Engineer: The target is a DnaA N-terminal domain-containing protein from Actinomycetota.

Target sequence: MELQEIRNRWNEVLDAVLEVDRVSWLSFFDARLAEFDGTVLTLDFSDARKLSSSHEFSQVRINQHQILTQAIYKVFNIEVRIAEQ

Starting nanobody, numbered sequentially: QVQLVESGGGLVQAGGTLKLSCAASGSTSGIYPMAWYRQAPGKQRELVASITSSSRTVYADSVKGRFTISKDNAENTLYLRMNSLKPEDTAVYYCKALYINPYSQESYWGQGTQVTVSS

All structures and binding changes here are computed, not measured.

Is P102D, in the binder's CDR3, predicted to improve on the start, our first template?

Analyst: No, a big step backward. P102 rests against the target's Q4 and N8, but with aspartate the model cannot place the binder reliably. That spot may not tolerate a charge.

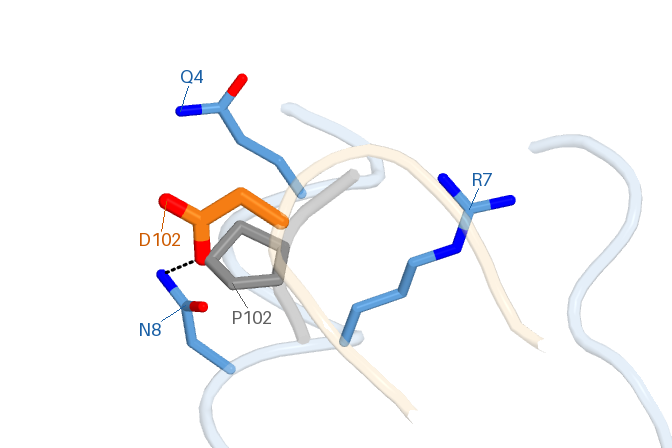
P102D beside target Q4, R7 and N8, with the old side chain gray, the new one orange and the target blue. Here and below, any dashes link polar atoms that lie close in one sampled model; the text goes by what most predictions agree on, which may be fewer bonds.

Engineer: Does N101Q retain, exceed or fall short of the template's predicted binding?

Analyst: Retains it. Either amide only grazes the target's R7, so the extra length probably matters little. The template stays.

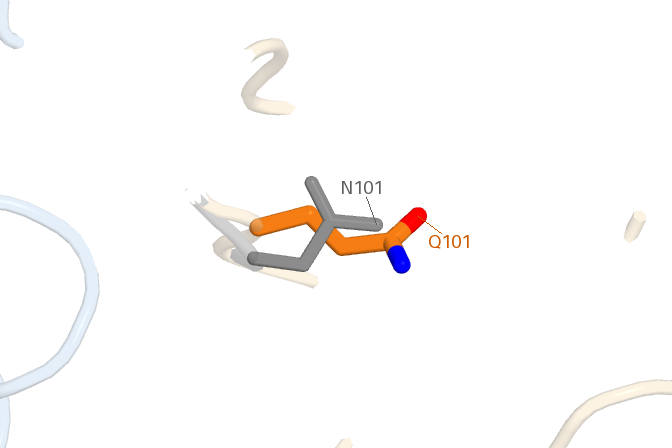
The binder's N101Q swap.

Engineer: What do Y32W, V58F and L98T together do to the strength of the complex?

Analyst: They weaken it sharply in the prediction, leaving no trustworthy arrangement. Y32 only brushes the target's N11, but V58 nestles among its L18, R22, W25 and L26, and L98 meets its F29 and D30. Phenylalanine could crowd the first patch and threonine underfill the second, though neither is tested alone.

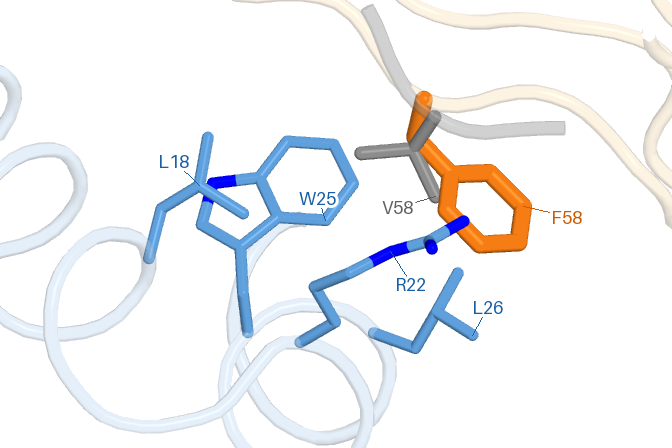
V58F among target L18, R22, W25 and L26.

Engineer: Is P102A a predicted improvement on the template?

Analyst: Yes, an improvement. Alanine keeps proline's contact with the target's Q4 and loses that with N8, so contacts don't explain the gain. A small neutral residue that frees the backbone may suit this loop. This becomes the template.

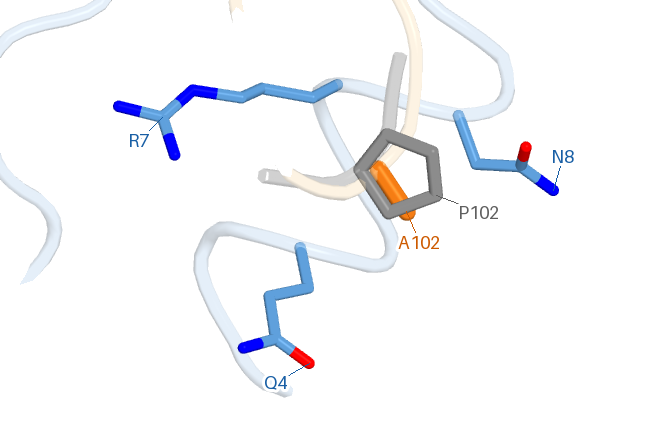
P102A beside target Q4, R7 and N8.

Engineer: How does a mutant with R56V, N101T and S107D compare?

Analyst: Its predicted binding falls far short, with no dependable placement. In the template, R56 lies against the target's L18, N101 skims its R7 and N8, and S107 has no lasting contact. No single swap can be blamed.

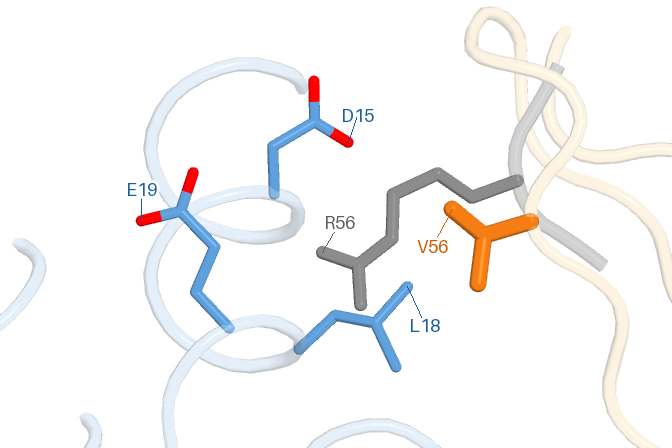
R56V near target D15, L18 and E19.

Engineer: What do V58I, L98P and I100L do to the complex?

Analyst: They greatly weaken it in the model. Position 58 loses the target's R22, 98 loses F29 and D30, and 100 keeps W10 but loses R7. The binder's Q105 also drops its hydrogen bonds to the target backbone, despite new contacts elsewhere. Proline may distort CDR3, but the swaps aren't separated.

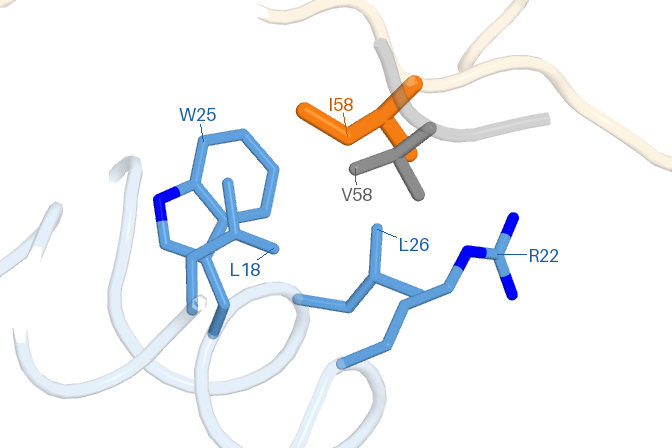
V58I among target L18, R22, W25 and L26.

Engineer: Are S54K, Y99E and Y103F together predicted to beat the template?

Analyst: Yes, and all three carry forward. In CDR2, serine hardly reaches the target's D15, whereas lysine forms a salt bridge with it. The binder's R56 also pairs with target E19. Position 99 makes no stable contact either way, and 103 loses the target's Q4. Charge pairing is a plausible reason, but the credit is shared.

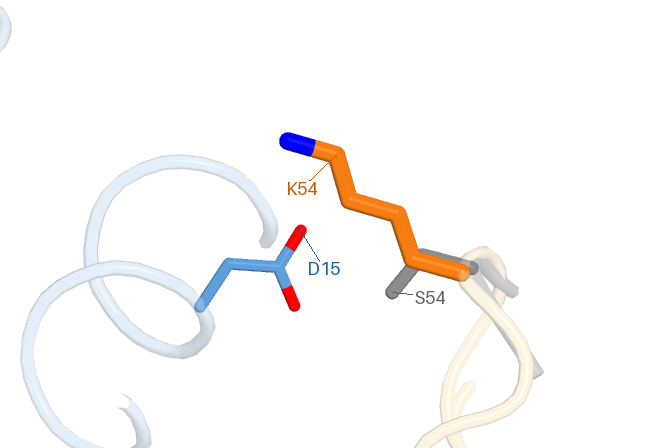
S54K beside target D15.

Engineer: Does R56V alone retain, exceed or fall short of the template's binding?

Analyst: Falls short, as predicted by the model. Arginine now makes salt bridges with the target's D15 and E19, while valine keeps only the L18 contact. Framework contacts with target S52 also go. This acidic patch seems to favor a long, positive side chain, so R56 stays.

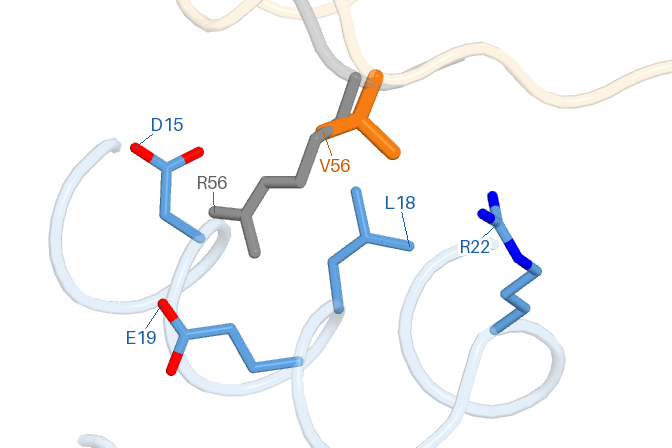
R56V near target D15, L18, E19 and R22.

Engineer: What happens to the complex with K96F, A102F and F103S?

Analyst: It is predicted to be much weaker, and its geometry becomes uncertain. K96 sits at the edge of the target's D30 and L51, A102 fits against its Q4 and N8, and F103 has no consistent partner. A ring at 102 may be too bulky, though the other swaps could contribute.

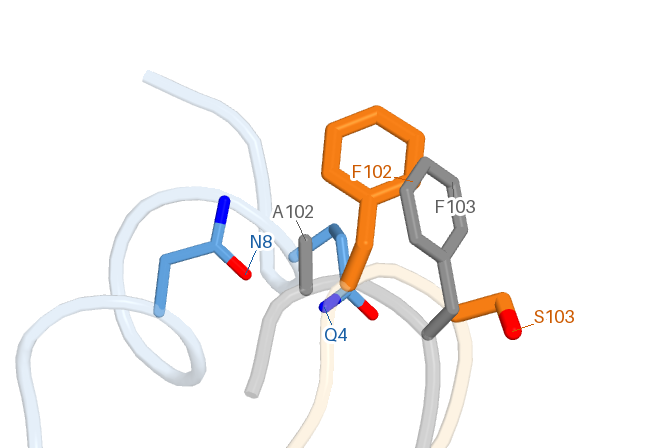
A102F and F103S near target Q4 and N8.

Engineer: Would K54P, A102R and Q105F be a predicted improvement?

Analyst: No, a major setback, with no credible docking. Proline cannot keep the salt bridge to target D15, and arginine brings bulk and charge to the target's Q4 and N8. Phenylalanine cannot make glutamine's side-chain hydrogen bonds to target R7 and the L33 backbone. Any of these might be responsible.

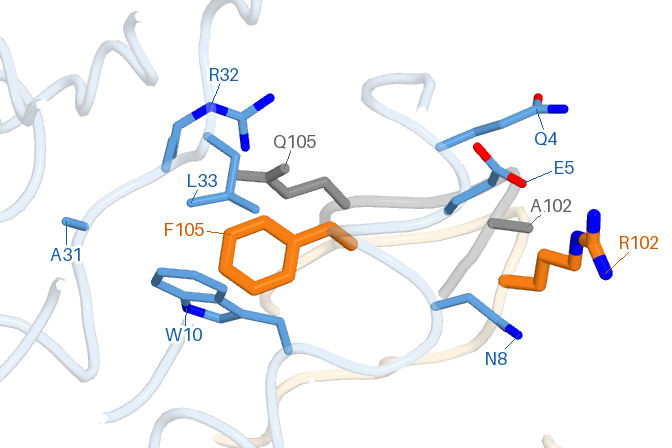
Q105F and A102R, laid onto the template's pose, near target Q4, N8, A31, R32 and L33.

Engineer: How does N101T alone compare with the template?

Analyst: Its modelled binding falls short. Threonine skims the target's R7 and N8 just as asparagine does, but the binder's L98, I100 and A102 lose contacts with target F29, L33 and N8 respectively. The effect may be indirect, through this template's loop shape. N101 stays.

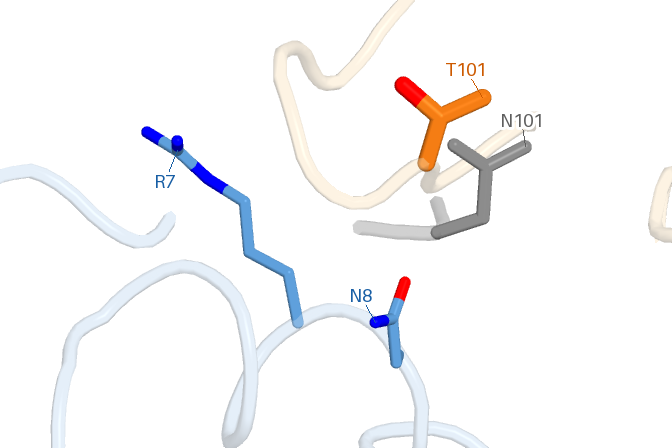
N101T beside target R7 and N8.

Engineer: What does P33V, in CDR1, do to the complex?

Analyst: Strengthens it, according to the prediction. Proline touches the target's W25, while valine reaches both W25 and F29. The binder's neighboring Y32 settles against target N11 and L14 and hydrogen-bonds to D15, though a few other contacts go. The branched side chain probably fits the aromatic surface better. This is the new template.

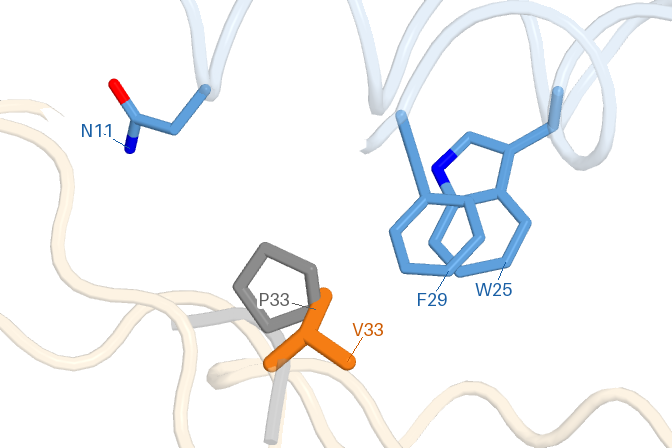
P33V near target N11, W25 and F29.

Engineer: Is Q105R predicted to improve on that?

Analyst: No, it is far worse. Glutamine hydrogen-bonds to the target's backbone at both A31 and L33. Arginine keeps the A31 bond and adds contacts around D30 and R32, but loses L33. The binder's A102 also parts from target R7 and N8. A long, positive side chain may sit poorly near the target's own arginines.

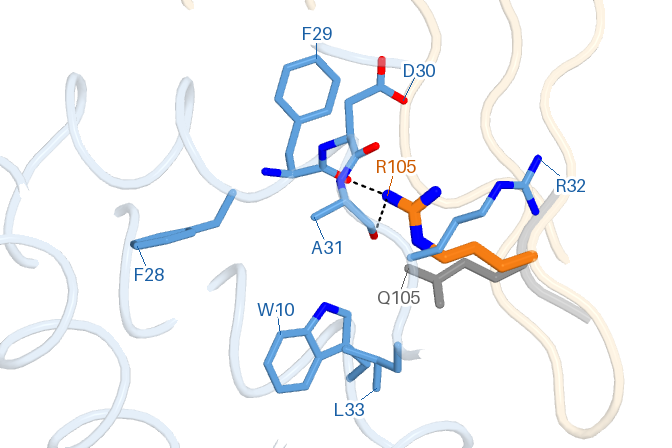
Q105R near target D30, A31, R32 and L33.

Engineer: With V33 in place, does N101T retain, exceed or fall short of the template's binding?

Analyst: Retains it in this prediction, so the template is unchanged. Both residues again just brush the target's R7 and N8. The earlier penalty apparently depends on the surrounding sequence.

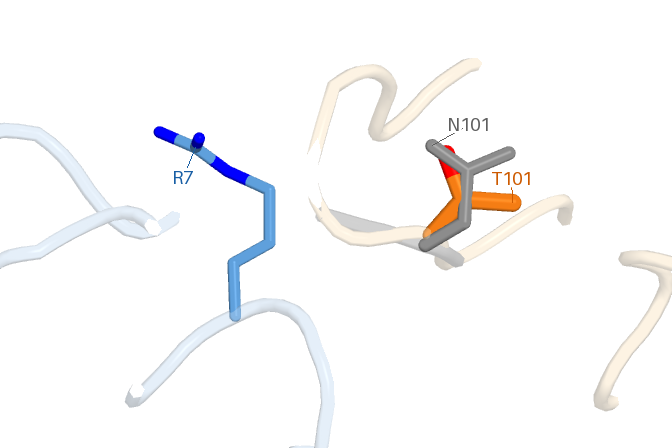
N101T beside target R7.

Engineer: What does Y32N do to the complex?

Analyst: It causes a large predicted weakening. Tyrosine covers the target's N11, L14 and D15 and hydrogen-bonds to D15 and W25. Asparagine keeps only N11, and small gains in CDR3 don't compensate. It is probably too short to replace either the ring or its hydroxyl.

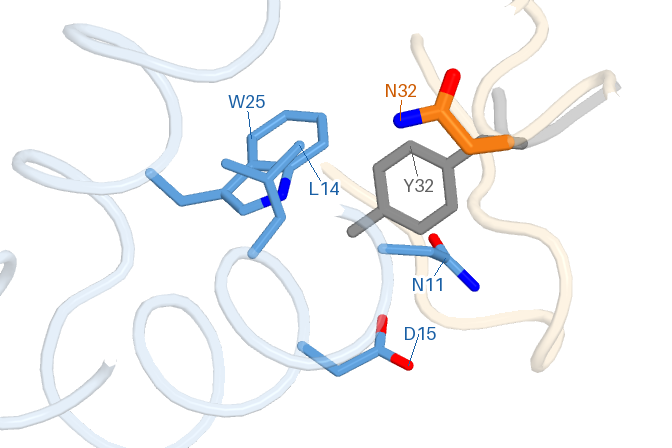
Y32N near target N11, L14, D15 and W25.

Engineer: Is T52R a predicted improvement?

Analyst: No, a large step backward. Threonine lies against the target's W25. Arginine leaves it to touch L18 and form a salt bridge with D15, while the binder's K54 loses its own bridge to D15. Contacts from binder A102 and W109 go too. The new charge seems to displace an existing pair.

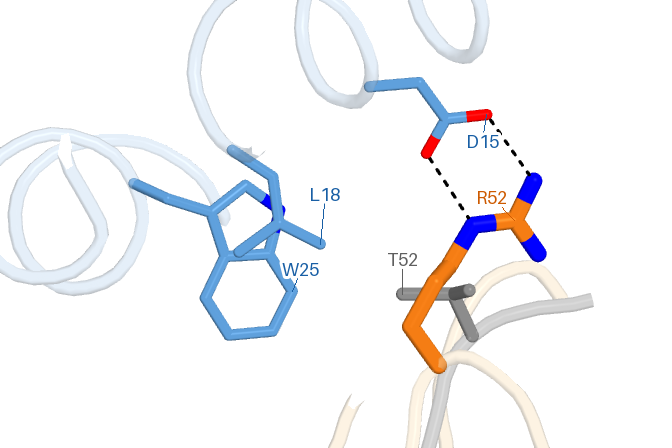
T52R near target D15, L18 and W25.

Engineer: Where does F103I stand against the template?

Analyst: It retains the predicted binding. Phenylalanine leans on the target's Q4 in this template, while isoleucine only grazes Q4 and R7. That contact appears dispensable, and the template stays.

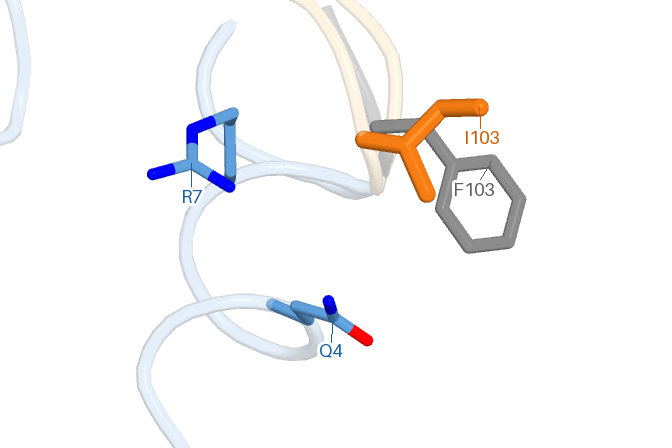
F103I beside target Q4 and R7.

Engineer: What do Y32M, S50A and Q105E do to the complex?

Analyst: Together they weaken it in the model. Methionine touches the target's W10, N11 and L14 but loses tyrosine's hydrogen bonds. Alanine keeps serine's contact with target W25. Glutamate gains a salt bridge to target R7 and keeps the L33 backbone bond, but loses the one to A31. The missing bonds may outweigh the bridge, though no swap is isolated.

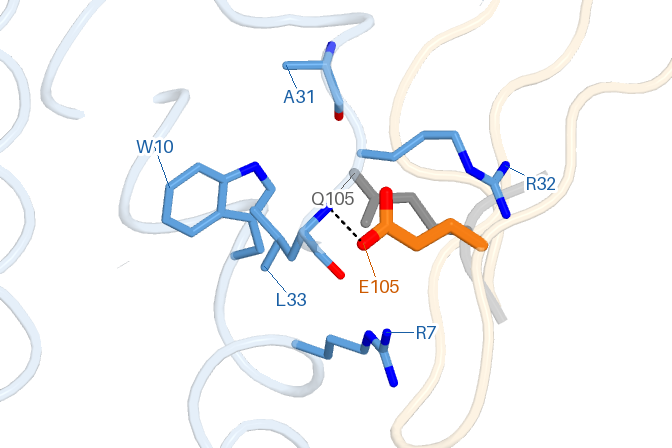
Q105E near target R7, W10, A31, R32 and L33.

Engineer: Which design is best overall?

Analyst: The template carrying P33V, S54K, Y99E, P102A and Y103F. Its predicted binding is far better than the start's, and its interface is modelled with confidence.

Its sequence: QVQLVESGGGLVQAGGTLKLSCAASGSTSGIYVMAWYRQAPGKQRELVASITSKSRTVYADSVKGRFTISKDNAENTLYLRMNSLKPEDTAVYYCKALEINAFSQESYWGQGTQVTVSS

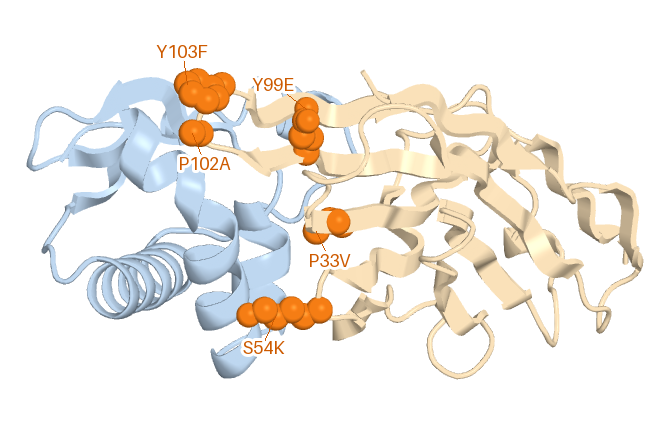
The whole final complex, with the target pale blue, the binder pale orange and the changed side chains as orange spheres.

Engineer: What does this target want from a binder?

Analyst: The predictions favor compact side chains over the target's W25, L26 and F29, supplied by the binder's V33, S50, T52, V58 and L98. They favor tyrosine at binder position 32, for both its ring and its hydrogen bonds. The target's acidic D15 and E19 suit the positive charges of binder K54 and R56.

In the binder's CDR3, they favor a small neutral residue at 102 and glutamine at 105 to bond with the target's backbone, with I100 against target R7 and W10. Framework residues Y37, Q44, R45 and W109 surround the target's L51, though none is varied here. Binder positions 101 and 103 allow some variation.

The predictions argue against aspartate at 102, arginine at 52 or 105, and shortening Y32 or R56. Bulk at 58 or 102 and proline at 54 or 98 are also suspect, but appear only in combined swaps.